A binder for the UspA domain-containing protein from Desulfovibrionaceae faced a chemically mixed surface: a β-strand flanked by helices, with nonpolar side chains interspersed among charged ones. Covering the nonpolar groups meant also accommodating polar neighbors that would otherwise interact with water. All structures and effects on binding described here were computed, not measured.

Target sequence: MERILVGIDARNPFWEALDRAMCLGPRIQARVSVLVVFPPGEGSGGEAAGSILRRVESEIAAATATGANVELFVTEGRFGPELIGAARQLKTTLLVATATGWDEQGGERETEDLGRILAGVDCRVELVSPKRGLAPKKDGL

Starting 87-residue minibinder: NNGSLLIKLQKLPPSNGDGDDDDFKFEFFNLDDGEYIATVKGKDTVIVKVVISIVKRQVKRLKKMKQTKKIKRQIKNLKKAIKKLEQ

Predicted complex (target, then binder):
């Protein structure tokens, strides 16, 4: 059985990866696990945490109404390590992750996190990026 | 996995039809003792209660670890956050 994991970094949430995971899950008959990671000591306060959780819950409810099998998990820690640990604990077969950290708009920190995730998980990874200002890179040269 | 606590949240169907209240079931992972299941009744403040629960469990786990200066500070900060979230 396929098991999809998607992570949301509460400091810098990228909703496109969540949308992709919830769309893909029914197509491959996968259970989708959503992990929200809150940072220790640097949270934006209870209001921001509640806002993120409410949005995640609302999107999960909408996906569930259309037949998706989605579970919500919450933890606290560093985003990369927590995501890697959750992939092992949940026996993830496909990780859906955001490509923003390496596409010139991401920072050095985000690039480091993505690299650690790719090296640390044993499953397949699908990278998702926002589609804006189409700049075709597949010109053959 | 240094003190990670994974909490699964499951929104339950509305019971009684008393309006906006939502019930949740959550399960704990990454504990050596296995899982347990609890149902929390609440409103939109359920999200706040979930955050409080995560923080309370993290404090409990940190108290069982070697009490370094960093761990003691984390416990103090988490306890302060719990009090603020509870009122």
């Amino acid at each position: 059985m396929e098991r999809i994991l998607v992570g949301i970094d509460a400091r810098n949430p990228f909703w496109e990866a969540l949308d992709r995971a919830m769309c893909l899950g029914p197509r491959i008959q996968a259970r989708v696990s959503v992990l929200v990671v809150f940072p220790p000591g640097e949270g934006s306060g209870g209001e921001a945490a509640g806002s993120i959780l409410r949005r995640v819950e609302s999107e999960i409810a909408a996906a569930t109404a259309t037949g998706a099998n989605v579970e919500l998990f919450v933890t606290e820690g560093r985003f990369g390590p927590e995501l890697i640990g959750a992939a092992r604990q949940l026996k993830t077969t496909l990780l859906v992750a955001t490509a923003t950290g390496w596409d010139e708009q991401g920072g050095e920190r985000e690039t480091e996190d993505l690299g650690r995730i790719l090296a640390g998980v044993d499953c397949r990874v699908e990278l998702v990026s926002p589609k804006r200002g189409l700049a075709p890179k597949k010109d053959g040269l | 996995n240094n003190g990670s606590l994974l909490i699964k949240l499951q929104k339950l169907p509305p019971s009684n039809g008393d309006g906006d209240d939502d019930d949740f079931k959550f399960e704990f992972f990454n504990l050596d003792d296995g899982e347990y299941i609890a149902t929390v009744k609440g409103k939109d403040t359920v999200i706040v209660k979930v955050v409080i629960s995560i923080v309370k469990r993290q404090v409990k786990r940190l108290k069982k670890m070697k009490q370094t200066k960093k761990i003691k500070r984390q416990i103090k900060n988490l306890k302060k956050a719990i009090k603020k979230l509870e009122q």

The binder's first strand initially paired with the target strand, with backbone hydrogen bonds running from binder L5, I7 and L9 to target T75, V74 and L72, respectively. Each design was made from and compared with the template, the best sequence up to that point. All mutations were in the binder.

## Design 1

L9S and K11A in the first strand, with F29L in the second, reduced predicted binding. No reliable pose emerged. In the template, L9 lay against target L72 and V74, F29 met target F73, and K11 only grazed target E57. Serine is too small and polar to replace leucine's nonpolar surface, which may have contributed.

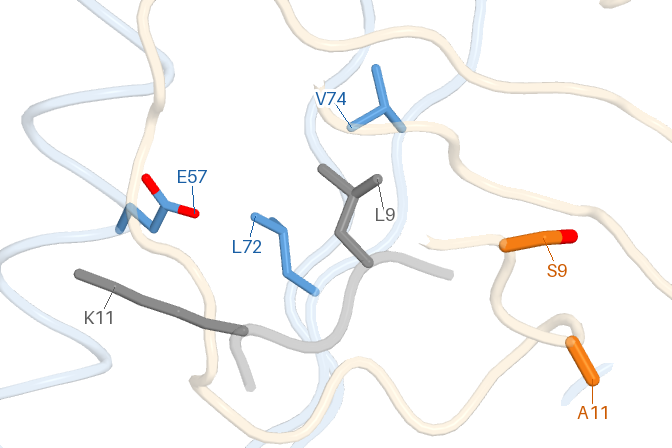
L9S and K11A overlaid on the template's pose near target E57, L72 and V74, with old side chains gray, new ones orange and target residues blue. Each close-up shows one of several predicted models, with close polar atoms joined by dashes; the description keeps to bonds found in a majority of the models.

## Design 2

With I7E in the first strand and the loop mutations N30Q and I47L, computed binding went down. The binder could not be placed with confidence. N30 had contacted target Q89, and I47 target L53. Glutamate at position 7 put a charge in the paired strand, a plausible liability, though not one tested alone.

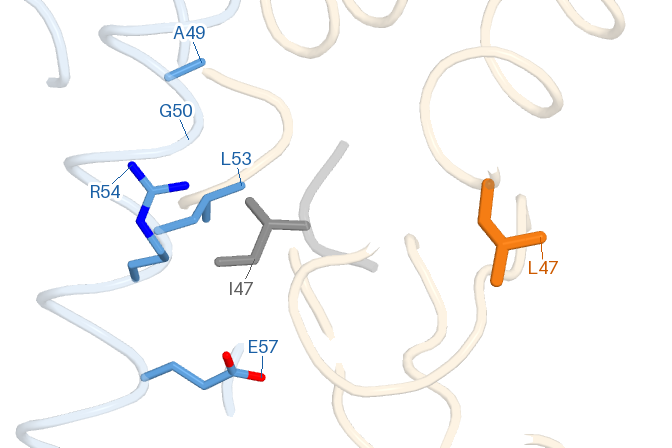
I47L overlaid on the template's pose, with target A49, G50, L53, R54 and E57.

## Design 3

The loop mutations V51E and L85Y were predicted to destabilize the complex. The pose became uncertain, although neither original residue had touched the target consistently. Contacts therefore offered no explanation.

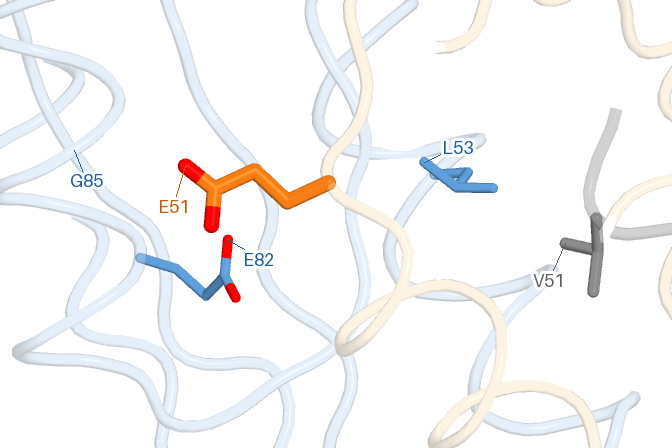
V51E overlaid on the template's pose, with target L53, E82 and G85.

## Design 4

F24L in the second strand and I54V in a loop lowered predicted binding. F24 had only brushed target E57, as had I54 target V74, and the variant had no dependable pose. Both side chains shrank, perhaps loosening the binder's own packing.

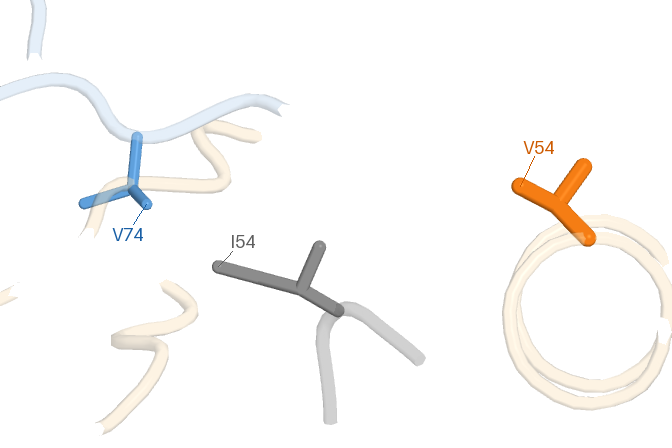
I54V overlaid on the template's pose beside target V74.

## Design 5

For L6F and K8A in the first strand, plus I54H in a loop, predicted binding was reduced. The binding geometry was left unresolved. L6 had rested on target F73 and L90, while K8 lay along target F73 and formed a salt bridge with target E71. Alanine could supply neither lysine's charge nor its long aliphatic stem.

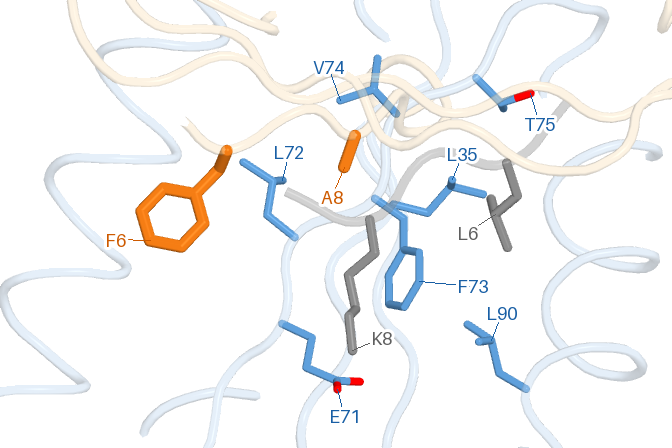
L6F and K8A overlaid on the template's pose, with target L35, E71 to T75 and L90.

## Design 6

Computed binding went down with the strand mutations L5M, L9Q and F29W. No trustworthy pose was found. The bond from L5 to target T75 used the backbone, which methionine shares. As in design 1, however, a polar residue replaced the leucine facing target L72 and V74, and the ring beside target F73 was altered; either could have mattered.

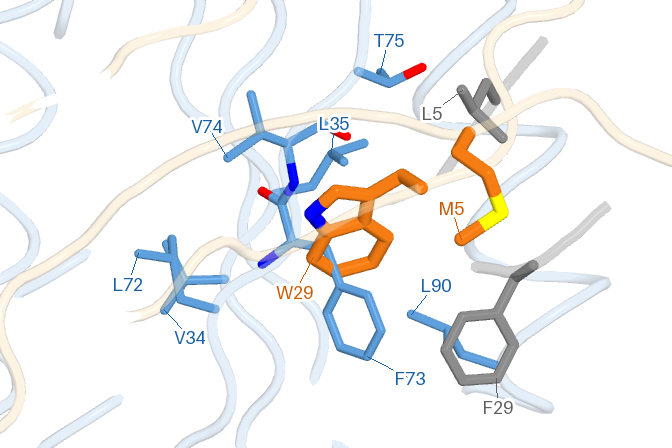
L5M and F29W overlaid on the template's pose, with target L35, L72 to T75 and L90.

## Design 7

F29N in the second strand and L85Q in a loop were predicted to destabilize the complex. Its arrangement could not be established. Of the original pair, only F29 had a stable target partner, F73. Exchanging nonpolar side chains for amides may have weakened that contact or the binder's fold.

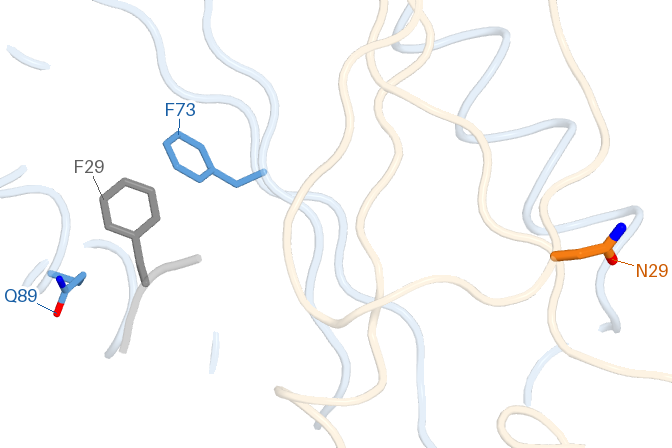
F29N overlaid on the template's pose, with target F73 and Q89.

## Design 8

K41T in the third strand and K49S in a loop greatly improved predicted binding. Neither position engaged the target consistently, before or after, but the binder shifted. Its L31 settled against target G85 and A86, and its G34 backbone gained a hydrogen bond to target Q89. Binder L6 left target L90, and binder F29 left target F73.

Removing the lysines presumably acted indirectly, through the binder's conformation or charge, and their separate contributions were unknown. This design became the template.

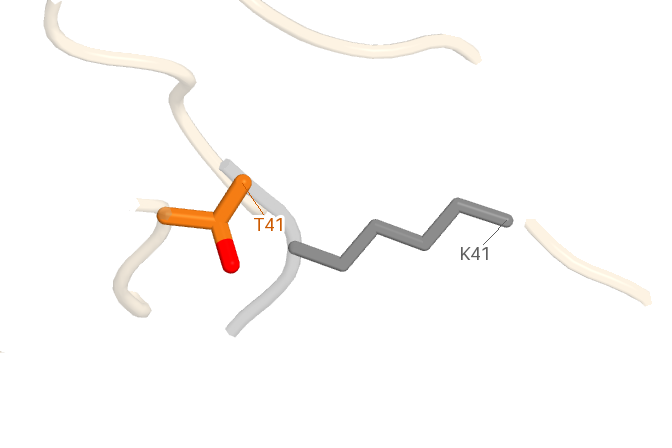
K41T with the earlier binder overlaid on the new pose, and no target residue near enough to be drawn.

## Design 9

Predicted binding was improved by L9I in the first strand, V40A in the third and S53P in a loop. I9 preserved leucine's backbone bond to target L72 and its packing against target L72 and V74. Position 40 remained without a steady partner, and P53 gave up serine's faint contact with target S44 and G45.

β-branched isoleucine favors strands and proline restricts loops, so the gain may have been conformational. All three mutations were carried into the new template.

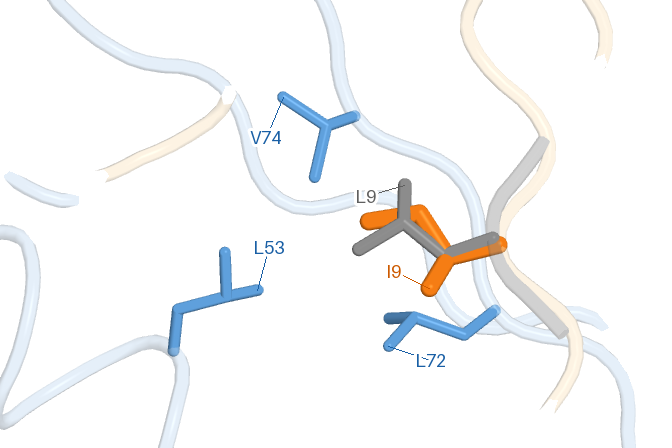
L9I with target L53, L72 and V74.

## Design 10

The loop mutations L31N, R57Y and R61E sent computed binding sharply down. No credible pose remained. L31 had covered target E82, G85 and A86, and R57 had hydrogen-bonded to the target G41 backbone and formed salt bridges with target E42 and E76. Tyrosine could not replace that charge, while R61E put an acid where arginine had skimmed target E76. Poorer electrostatics and lost nonpolar cover were both plausible causes.

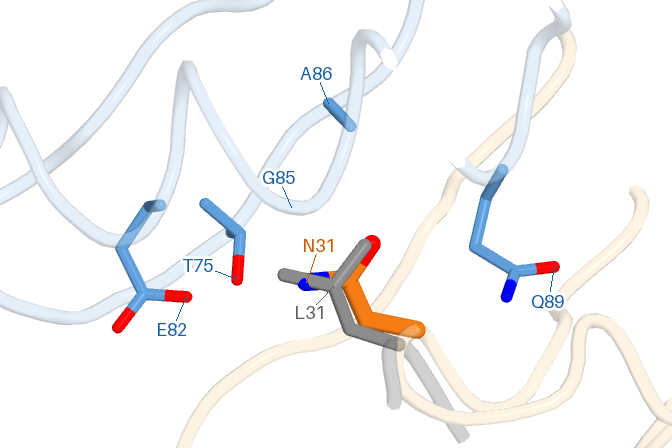
L31N overlaid on the template's pose, with target T75, E82, G85, A86 and Q89.

## Design 11

K8Y and I9L in the first strand, with V50L in a loop, reduced predicted binding. Y8 still touched target E71 and F73 but lacked the salt bridge, and L9 kept isoleucine's contacts. V50 had fitted among target F38, A49 and L53, whereas L50 reached only A49, suggesting a poorer fit for the longer side chain. Binder I47 also lost contact with target E57.

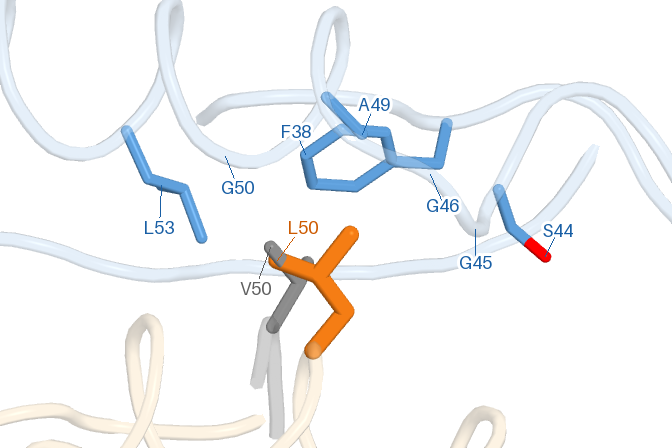
V50L with target F38, S44 to G46, A49, G50 and L53.

## Design 12

The strand mutations I7Q and F24Y were predicted to destabilize the complex severely. The binder's placement became unreliable. In this template, I7 met target V74 through both backbone and side chain, and F24 lay against target E57. Glutamine would cover valine poorly, although the added hydroxyl of Y24 could also have been responsible.

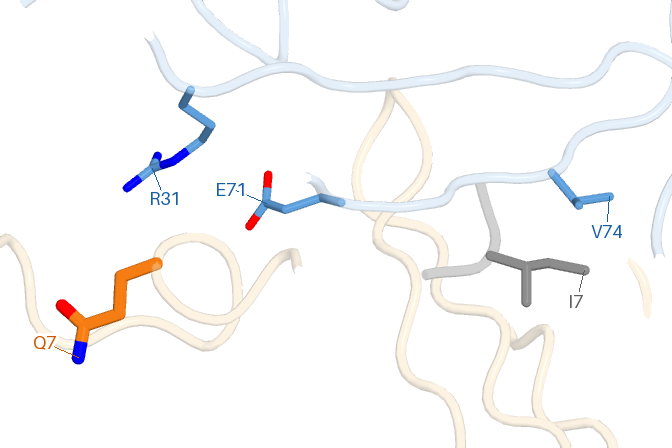
I7Q overlaid on the template's pose, with target R31, E71 and V74.

## Design 13

With L6F and I9F in the first strand and L31K in a loop, computed binding went down. F6 reached beyond target F73 to L35 and A86, and F9 added target L53. K31 traded target G85 and A86 for a salt bridge to E82 and a hydrogen bond to the E76 backbone. Meanwhile, binder S4 lost its bond to target E82, and binder I54 left target F38. The new contacts apparently did not offset these losses.

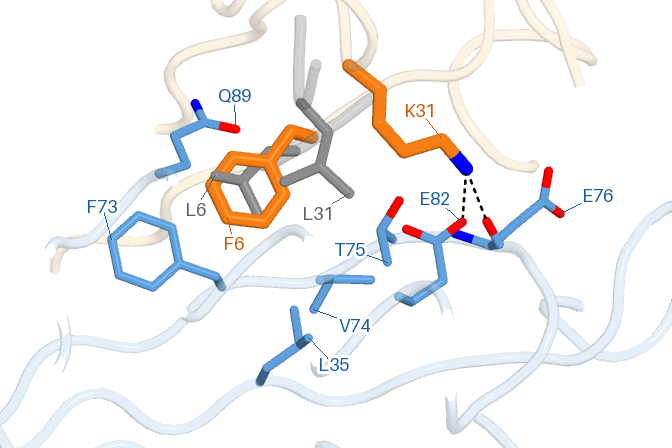
L31K and L6F with target L35, F73 to E76, E82 and Q89.

## Design 14

L5R and I7L in the first strand, with D44V in a loop, strongly reduced predicted binding. The modelled pose was not dependable. L5 and I7 had paired with target T75 and V74, and D44 had formed a salt bridge with target R54. Valine could not keep that bridge, and losing the β-branch at position 7 may have weakened the strand.

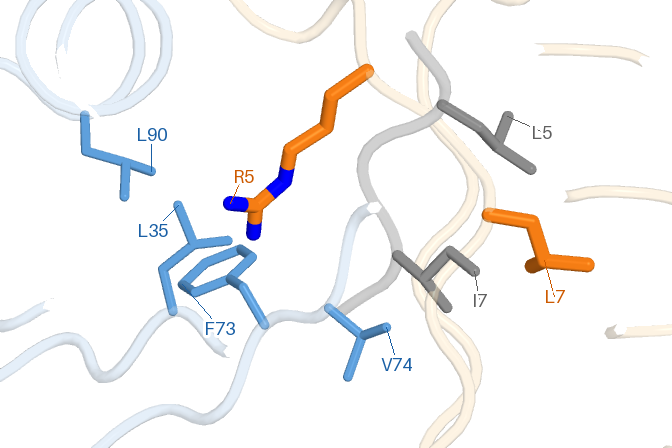
I7L and L5R overlaid on the template's pose, with target L35, F73, V74 and L90.

## Design 15

L6F and K11R in the first strand, with D32H in a loop, left predicted binding essentially unchanged. F6 added target L35, A86 and L90 to its contact with F73. R11 turned a marginal approach to target E57 into a salt bridge and touched target A61, while H32 retained the backbone bond to target Q89. Why the extra contacts brought no gain was unclear, and the template was kept.

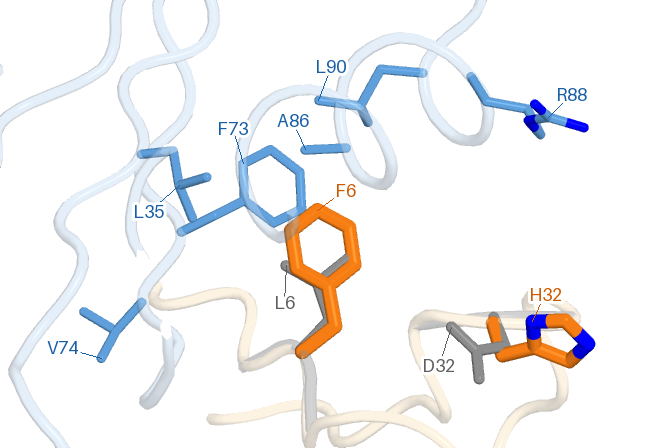
L6F and D32H with target L35, F73, V74, A86, R88 and L90.

## Design 16

Predicted binding was reduced by L6F in the first strand with the loop mutations G34H and I47V. F6 moved off target F73 toward L35, T75 and A86, and binder F29 returned to F73. H34 still hydrogen-bonded to target Q89, while binder L31 exchanged target G85 for Q89. The shorter V47 kept target L53 but lost E57. Since design 15 tolerated F6, the loop changes, or their combination with it, were likelier causes.

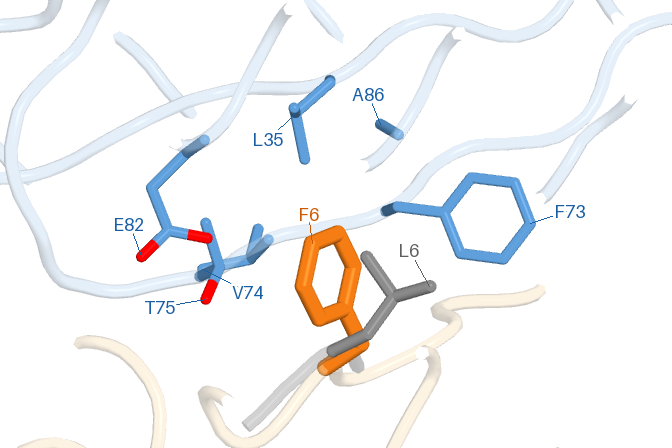
L6F with target L35, F73 to T75, E82 and A86.

## Design 17

K8E in the first strand, with L31M and D32N in a loop, made computed binding go down steeply. E8 stayed against target F73 but placed a negative charge beside target E71, probably turning attraction into repulsion. M31 kept target G85 and A86 while exchanging E82 for T75, and N32 lost the backbone bond to target Q89.

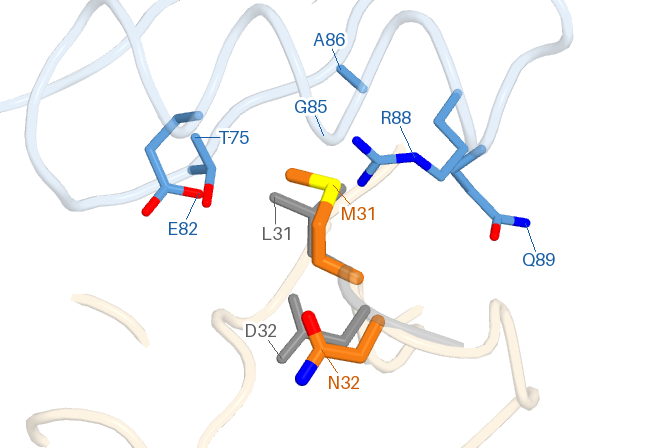
L31M and D32N with target T75, E82, G85, A86, R88 and Q89.

## Design 18

L5G in the first strand and L31W in a loop were predicted to destabilize the complex greatly. G5 kept the backbone bond to target T75, and W31 hydrogen-bonded to target E82 while covering G85, A86 and Q89. The binder shifted, however, separating its S4, I7 and V50 side chains from target E82, V74 and L53, respectively. The bulky indole or the flexible glycine could have caused the displacement.

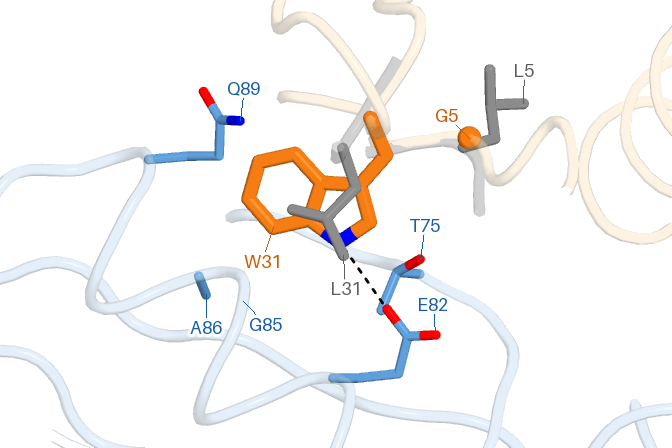
L31W and L5G with target T75, E82, G85, A86 and Q89.

## Design 19

For L6H and K8V, both in the first strand, predicted binding was much reduced. No convincing pose was obtained. Both original side chains had lain against target F73. Histidine is more polar than leucine, and valine could not reproduce lysine's salt bridge with target E71.

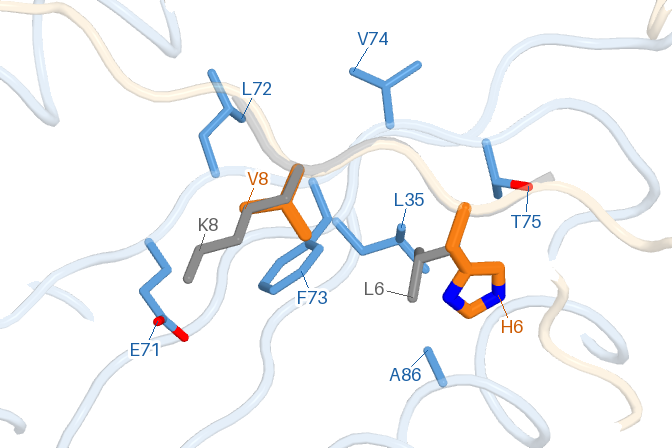
L6H and K8V overlaid on the template's pose, with target L35, E71 to T75 and A86.

## Final design and site preferences

Design 9 was the best overall, carrying L9I, V40A, K41T, K49S and S53P. Its interface was modelled with confidence, and its predicted binding was far better than that of the starting design.

Final sequence: NNGSLLIKIQKLPPSNGDGDDDDFKFEFFNLDDGEYIATATGKDTVIVSVVIPIVKRQVKRLKKMKQTKKIKRQIKNLKKAIKKLEQ

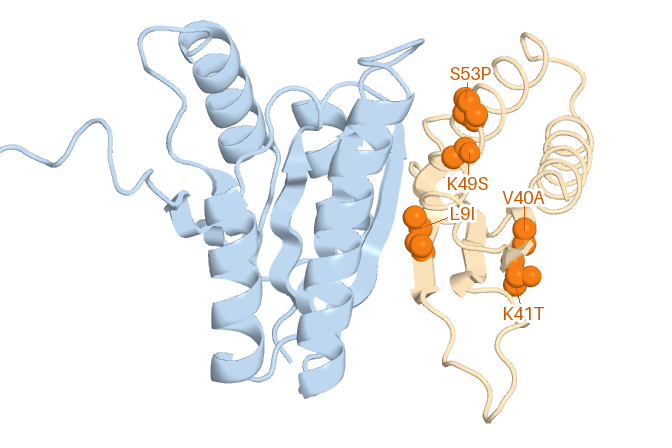
The final complex, with the target pale blue, the binder pale orange and side chains that differ from the start as orange spheres.

Because mutations were always combined, preferences at single positions remained inferences. The predictions favored a binder strand paired with target L72 to T75 through positions 5, 7 and 9. Isoleucines at 7 and 9 covered target V74 and L72, and a nonpolar residue at 6, leucine or in one design phenylalanine, lay against target F73. Lysine at 8 suited both that ring and the charge of target E71.

Around the strand, the predictions favored moderately sized aliphatic side chains: binder L31 against target G85 and A86, I47 against L53, V50 among F38, A49 and L53, and I54 against F38. Complementary charges completed the interface, with binder D44 facing target R54 and binder R57 facing target E42 and E76. Binder S4 hydrogen-bonded to target E82, and the binder backbone at 32 and 34 to target Q89. Away from direct contact, T41 and S49 were jointly preferred to lysines.

The predictions disfavored designs with polar side chains at 6, 7 or 9, glycine at 5, replacements for K8 or L31, or loss of the charge at 44 or 57. Larger side chains that added contacts brought no computed gain, and often came with the loss of contacts elsewhere.